The binder covered a patch of the Desulfovibrio thiamine biosynthesis protein ThiS where strands bearing leucines meet a proline-rich stretch near the N terminus and loops carrying arginines, aspartates and a tryptophan. The binder was an antibody Fv. All structures and binding effects described here were computed, not measured.

Target: MNTPPEKPAARPAPTVSVLLQPEEKLLRLPRPKTVRQLLAALDLAEETALVARNGQLLTPDRRIWPDDELLVRTVTSSG

Starting design: VH: QVQLVQSGAEVKKPGASVKVSCKAFGYTFTDYNMHWVRQAPGQGLEWVGWIYPEDGLTNYAQKFQGRVTMTRDTSISTAYMELSRLRSDDTAVYYCARKGDYKNPTIIWGQGTMVTVSS VL: DIQMTQSPSSVSASVGDRVTIACRASESNIFGPNWYQQRPGKAPQLLIYATSNLASGVPSRFSGSGSGTDFTLTINSLQPEDFATYYCQQYDNRRWTFGGGTKLEIK

The two are predicted to dock like this:
Amino acid sequence: MNTPPEKPAARPAPTVSVLLQPEEKLLRLPRPKTVRQLLAALDLAEETALVARNGQLLTPDRRIWPDDELLVRTVTSSG
Amino acid sequence: QVQLVQSGAEVKKPGASVKVSCKAFGYTFTDYNMHWVRQAPGQGLEWVGWIYPEDGLTNYAQKFQGRVTMTRDTSISTAYMELSRLRSDDTAVYYCARKGDYKNPTIIWGQGTMVTVSS
Amino acid sequence: DIQMTQSPSSVSASVGDRVTIACRASESNIFGPNWYQQRPGKAPQLLIYATSNLASGVPSRFSGSGSGTDFTLTINSLQPEDFATYYCQQYDNRRWTFGGGTKLEIK
């Protein structure tokens, strides 16, 4: 079984805080620069999650700053 | 080793301005917000504002709007806080501070700069 | 800006005691407050972030709790090094607001 080579160790990065819903899970993550990058880091497609900051929904191209506090809510299938 | 080193103590008269510097070591200066917090003798902590060194964007506490200016020089990894129209109740220790990184959430504080405003 | 009201302003206690410090925010925040310890002549040190998460290296005798606008810091079995001033602090759009502080003094 071929294991891909390990990436070089990432250098220290500023953090963001994410409350993941509906699970109510608090995450500390290395700061991505955009919402698109955040969703990629969470392995979420753009159409499957809503991202909010200070009660405002953010589009995928919006910038994320160090120390941002973000809410990420996955869109659950109706069932 | 991550470290913040501030300029030395200042004594000023009312009406003057003061500019405190904060030089960053051991990390990529432009990646993190730099906060400024002050503490008057025997009093609590009071947030002054932040600057994001990458683009120079600032955000100031309402109390300091119009009197504080935060700048940086990315070529020497140094942040500055200037407070104008000083009055005696501006006497305080002024700290720069950086929020922790992904690996270590501990806040990094500068050693503090005492600013004394007296007639 | 959010206002943080902290009580009591001071408390006297003995080694081994349990101490509870309260903090009330004027507006709620999803993450809740951080808590800091400041020893005399030293810069503040982070104890707890986002209401209840212990910072690295902080002893388990410290705990945080609360929800909405009402939060507490609890110190179980006070140790000599715990005599310090404690601050709550909350974000509002990356702005910091500190409580007025609680000075914990030896009885």

Heavy- and light-chain residues are prefixed H: and L: and numbered sequentially along each chain; target residues have no prefix. The starting design, the first running best, could not be placed reliably on the target.

## Trial 1: CDR-H2 and CDR-H3

Together, H:Leu57Asn, H:Lys99Glu and H:Ile107Thr probably impaired predicted binding and were dropped. They made two hydrophobic side chains polar and reversed a charge. Neither design had a dependable pose, so contacts could not explain the difference.

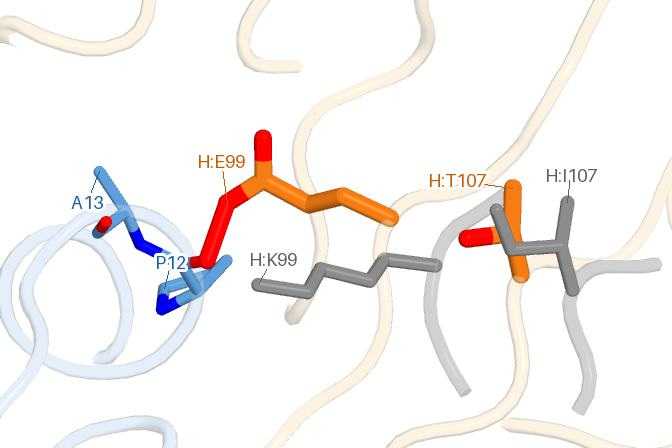
H:Lys99Glu and H:Ile107Thr near Pro12 and Ala13, with the old binder laid onto the new pose (old side chains gray, new ones orange, target residues blue). Each close-up shows one of several predicted models, with close polar atoms joined by dashes; the text follows the consensus of the predictions, so the two can differ.

## Trial 2: CDR-L3

L:Tyr91Ser was expected to strengthen binding and was carried forward. The complex now had a well-defined pose, in which the serine hydrogen-bonded to Glu69. A short side chain may have brought a hydroxyl to this carboxylate where the bulky tyrosine fitted poorly.

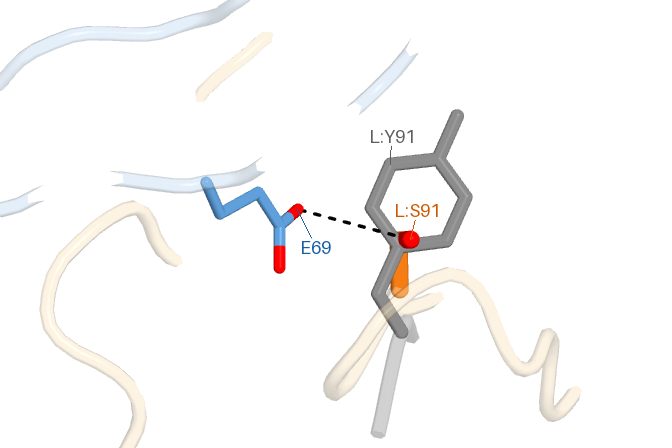
L:Tyr91Ser beside target Glu69.

## Trial 3: CDR-H2, CDR-H3 and CDR-L3

The H:Tyr52Ala, H:Lys103Tyr and L:Arg94Gly variant looked, as modelled, like a far worse binder than the running best. H:Tyr52 had hydrogen-bonded to Arg31 and rested against Trp65 and Pro66, while H:Lys103 only grazed Arg28. L:Arg94 had lain against Trp65, Asp67 and Asp68, forming a salt bridge with the last. The variant had no reliable pose, perhaps because both truncations removed support from the same target loop.

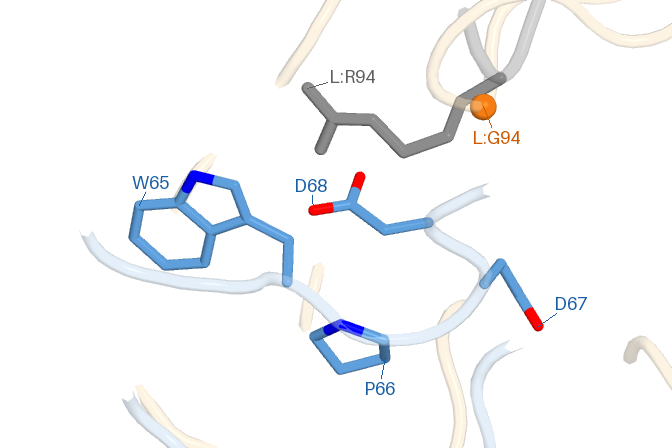
L:Arg94Gly with target Trp65, Pro66, Asp67 and Asp68.

## Trial 4: CDR-H2, CDR-H3 and CDR-L1

Combining H:Tyr52Lys, H:Lys103Phe and L:Ile30Phe probably impaired predicted binding severely. L:Ile30 had made hydrophobic contact with Leu19 and Leu71, and the new pose was uncertain. Phenylalanine may have crowded those leucines, but its effect could not be separated from the heavy-chain changes.

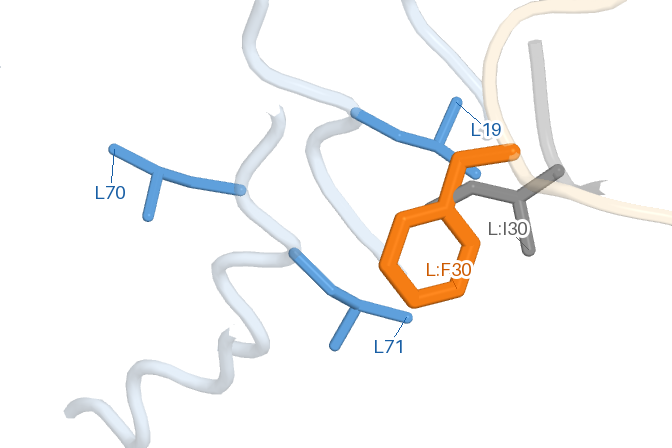
L:Ile30Phe, laid onto the earlier pose, with Leu19, Leu70 and Leu71.

## Trial 5: CDR-H3, CDR-L1 and CDR-L3

H:Tyr102Val, L:Ile30Tyr and L:Arg94His were expected to weaken binding greatly. H:Tyr102 had made backbone hydrogen bonds with Ala13 and Arg28 and packed against Thr15, Leu29 and Pro30. No dependable pose remained. Histidine, shorter than arginine and mostly uncharged, was unlikely to keep the salt bridge to Asp68, although any of the substitutions could have contributed.

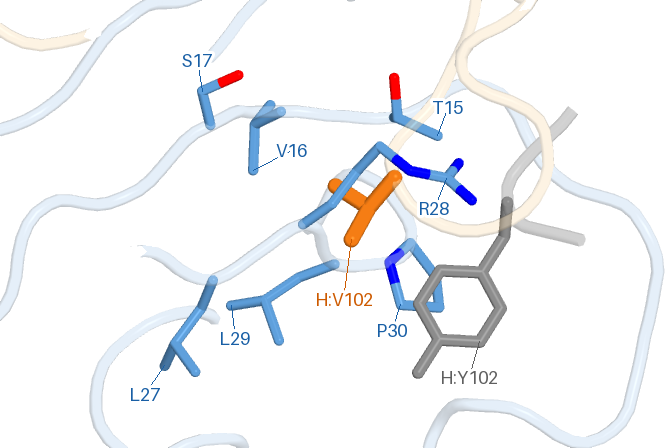
H:Tyr102Val, laid onto the earlier pose, with Thr15, Arg28, Leu29 and Pro30.

## Trial 6: CDR-H2

The H:Asp55Pro variant appeared in the prediction to bind far worse than the running best. The aspartate had formed a salt bridge with Arg63; with proline, the binder's placement became uncertain. Beyond removing the charge, proline restricts the backbone and lacks an amide hydrogen, so it may have distorted the loop.

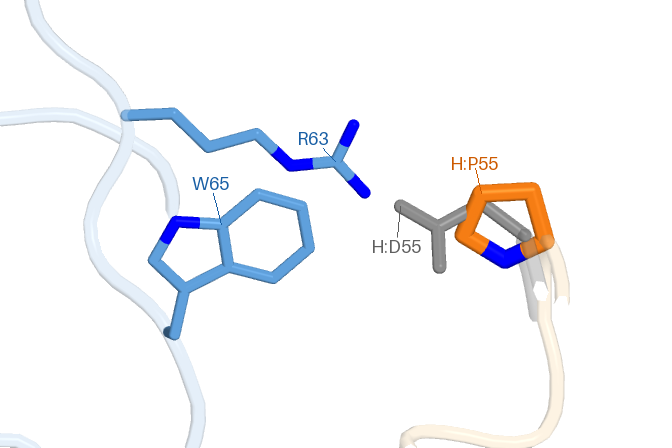
H:Asp55Pro with target Arg63 and Trp65.

## Trial 7: CDR-H3

H:Lys99Tyr probably improved predicted binding and joined L:Tyr91Ser in the running best. Both lysine and tyrosine packed against Asp67. Elsewhere, H:Tyr102 gained contact with Ala13 and a backbone hydrogen bond to Thr15, and L:Tyr49 met Arg28. The lysine had made no salt bridge, and a stiffer ring may have seated the loop better.

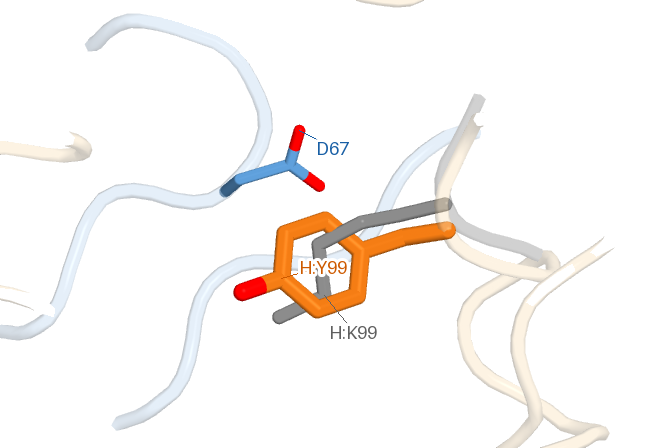
H:Lys99Tyr beside target Asp67.

## Trial 8: CDR-L2

L:Asn53Lys was expected to leave binding about unchanged and was not kept. The asparagine had only brushed Leu26, and the lysine made no consistent contact, suggesting a peripheral position. New hydrogen bonds from H:Gly100 to Thr15 and from H:Asp101 to Ala13 brought no evident benefit.

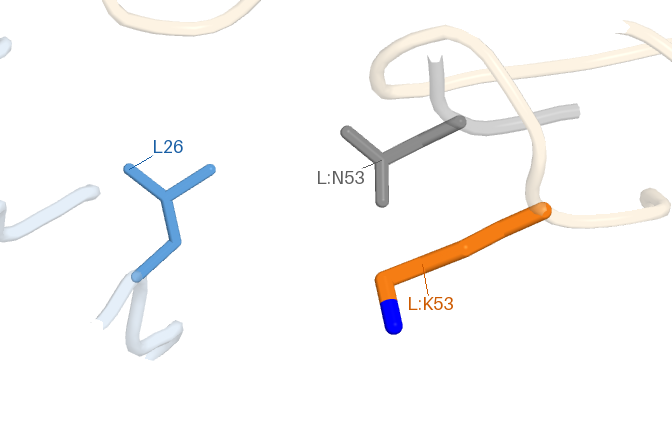
L:Asn53Lys near target Leu26.

## Trial 9: CDR-H3, CDR-L1 and CDR-L2

The H:Tyr99Glu, L:Ile30Tyr and L:Ala55Gln variant was modelled as a far worse binder than the running best. It could not be positioned with confidence. Glutamate may have been repelled by Asp67, and tyrosine may have been too large beside Leu19 and Leu71, but neither effect was isolated. L:Ala55 had made no steady contact.

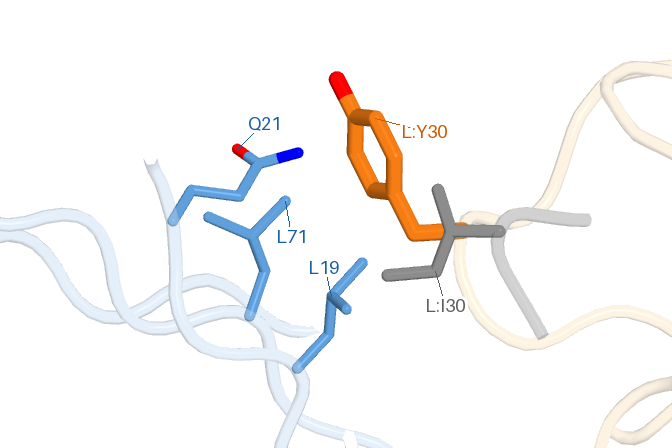
L:Ile30Tyr with target Leu19, Gln21 and Leu71.

## Trial 10: CDR-H3 and CDR-L1

H:Tyr102Asn, H:Ile107Thr and L:Pro33Val together probably improved predicted binding, and all were carried forward. H:Asn102 gave up the tyrosine's contacts with Thr15, Arg28 and Leu29, but kept the backbone pairing with Ala13 and the packing against Ala13 and Pro30. Its amide, well suited to an exposed peptide group, added a hydrogen bond to the Ala13 backbone. The other two positions made no steady target contact before or after, while L:Phe31 exchanged Val18 for Leu70. The gain could not be assigned to one substitution.

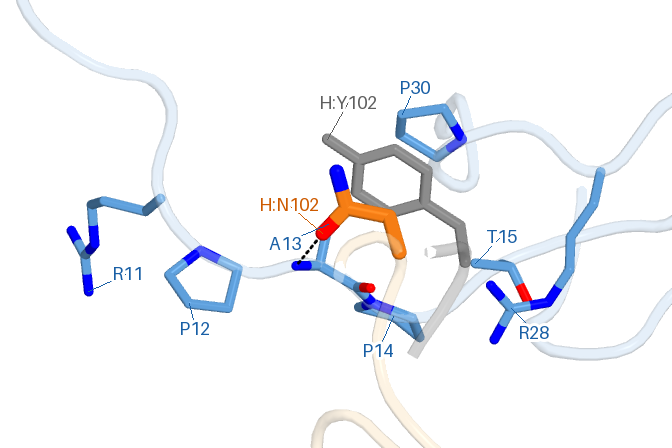
H:Tyr102Asn with target Arg11 to Thr15, Arg28 and Pro30.

## Trial 11: CDR-H3

H:Gly100Glu was expected to weaken binding greatly. The glycine's backbone hydrogen bond to Arg28 gave way to glutamate packing against Pro12. H:Asp101 lost Pro12 and its own backbone bond to Arg28, and H:Tyr99 left Asp67. New contacts, including a salt bridge from H:Asp101 to Arg28, did not compensate. A side chain here apparently forced the loop into a less favorable arrangement.

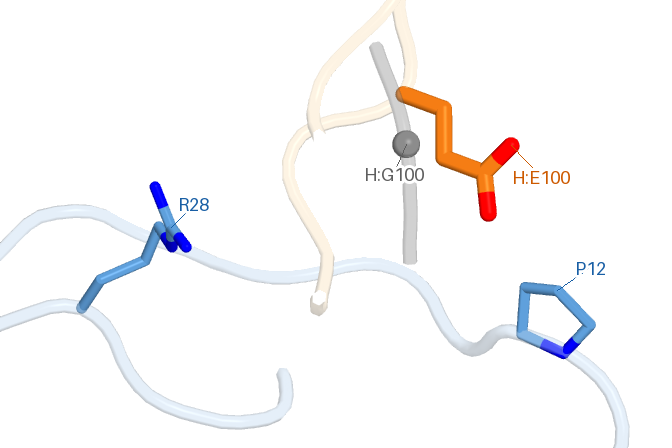
H:Gly100Glu with target Pro12 and Arg28.

## Trial 12: CDR-H3

The H:Asp101Tyr variant looked, by computation, like a far worse binder than the running best. The aspartate had touched Pro12 and made a backbone hydrogen bond to Arg28; the tyrosine lay against Thr15 instead. H:Asn102 lost its hydrogen bonds to Ala13 and its contact with Pro30. The ring seemed to displace the loop, outweighing contacts gained elsewhere with Pro12, Arg53 and Trp65.

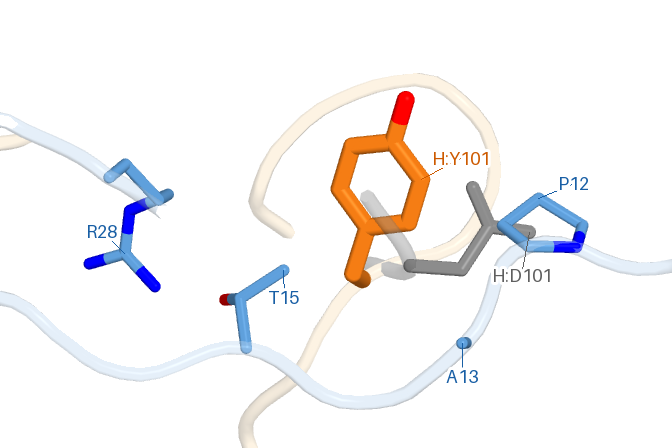
H:Asp101Tyr with target Pro12, Ala13, Thr15 and Arg28.

## Trial 13: CDR-L1

L:Ile30Val probably made no appreciable difference to predicted binding, and isoleucine was retained. Valine preserved the contact with Leu19, while L:Phe31 also reached Leu71. A smaller branched aliphatic side chain seemed sufficient for this hydrophobic surface.

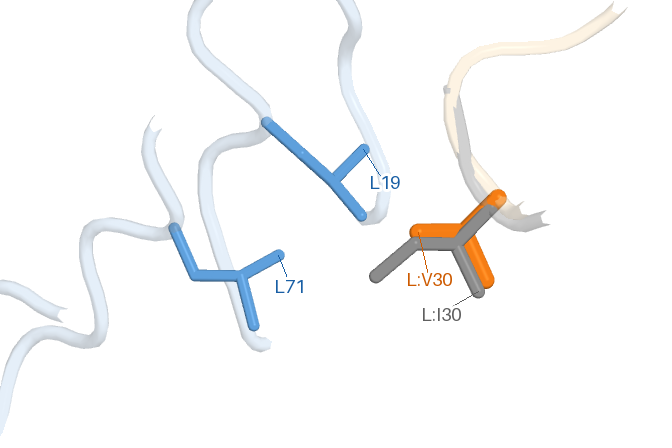
L:Ile30Val with target Leu19 and Leu71.

## Trial 14: CDR-H2, CDR-H3 and CDR-L1

H:Asp55Glu, H:Tyr99Arg and L:Gly32Leu were expected to weaken binding sharply. H:Asp55 had paired with Arg63 and H:Tyr99 had rested on Asp67, whereas L:Gly32 had no steady contact. The new charges suited those partners, yet no reliable pose emerged. Added length or lost glycine flexibility may have mattered, but the cause remained unresolved.

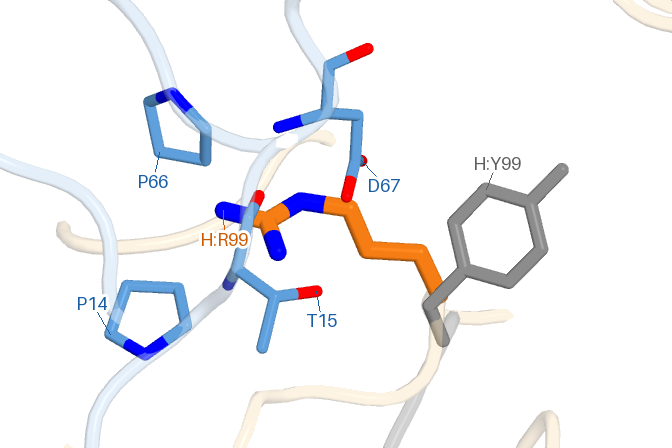
H:Tyr99Arg, laid onto the earlier pose, with Pro14, Thr15, Pro66 and Asp67.

## Trial 15: CDR-H2

As modelled, the H:Tyr52Arg variant looked like neither a better nor a worse binder than the running best, and it was not kept. Arginine retained the contact with Trp65 but not those with Arg31 and Pro66. The H:Asp55 salt bridge to Arg63 also disappeared, as did packing of H:Tyr32 against Ala13 and L:Arg94 against Trp65. The contacts did not explain why these losses were tolerated.

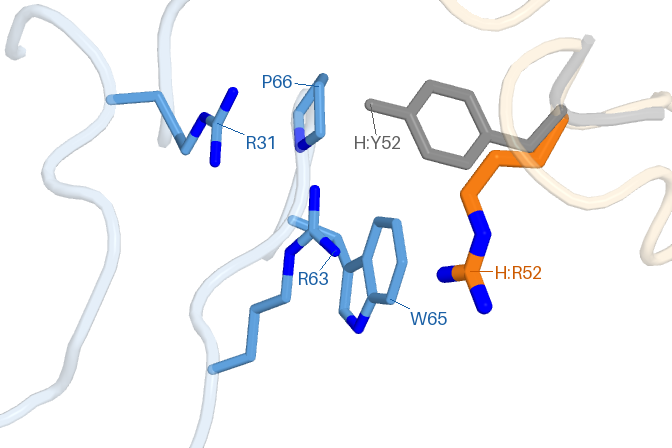
H:Tyr52Arg with target Arg31, Arg63, Trp65 and Pro66.

## Trial 16: CDR-H2

H:Asp55Tyr probably impaired predicted binding severely. A bulky neutral ring replaced the acidic partner of Arg63, and the pose became uncertain. Because trial 15 had lost that salt bridge without evident cost, poor steric fit or altered loop shape likely contributed.

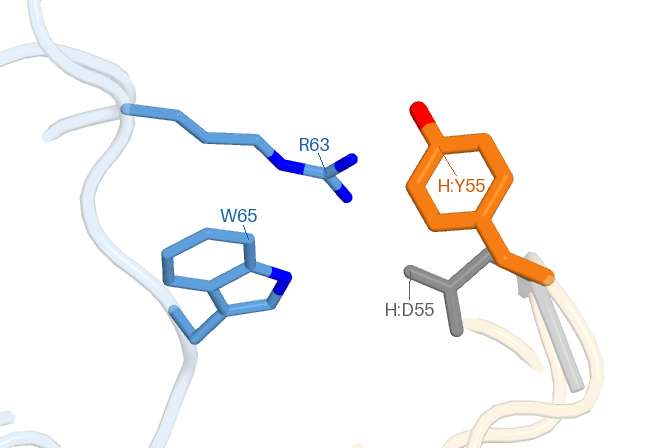
H:Asp55Tyr, laid onto the earlier pose, with Arg63 and Trp65.

## Overall best design

The design from trial 10 was best overall, carrying H:Lys99Tyr, H:Tyr102Asn, H:Ile107Thr, L:Pro33Val and L:Tyr91Ser. It had a confidently modelled interface and was predicted to bind far better than the start.

Final design: VH: QVQLVQSGAEVKKPGASVKVSCKAFGYTFTDYNMHWVRQAPGQGLEWVGWIYPEDGLTNYAQKFQGRVTMTRDTSISTAYMELSRLRSDDTAVYYCARYGDNKNPTTIWGQGTMVTVSS VL: DIQMTQSPSSVSASVGDRVTIACRASESNIFGVNWYQQRPGKAPQLLIYATSNLASGVPSRFSGSGSGTDFTLTINSLQPEDFATYYCQQSDNRRWTFGGGTKLEIK

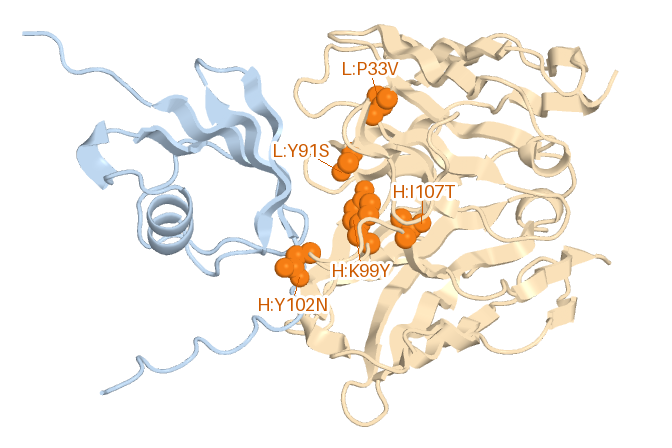
The whole final complex, with the target pale blue, the binder pale orange and side chains differing from the start as orange spheres.

## What the predictions favored

In CDR-H3, the predictions favored tyrosine at H:99 against Asp67, followed by compact residues: H:Gly100 and H:Asp101 making backbone hydrogen bonds to Arg28, and H:Asn102 pairing with Ala13. The larger side chains tried at H:100 and H:101 were strongly disfavored even though they made new contacts. Asparagine at H:102 was supported only alongside H:Thr107 and L:Val33.

Around the target's charged residues, the preferred design offered a small hydroxyl at L:91 for Glu69, arginine at L:94 for Asp68 and Trp65, and the acidic H:Glu54 and H:Asp55 for Arg63. Proline and tyrosine were residues to avoid at H:55, whereas either tyrosine or arginine at H:52 could cover Trp65.

On the leucine-bearing strands, the predictions favored isoleucine or valine at L:30 against Leu19, with L:Phe31 spanning Leu19, Leu26 and Leu70. Aromatic residues at L:30 occurred only in much poorer variants, although always with other substitutions.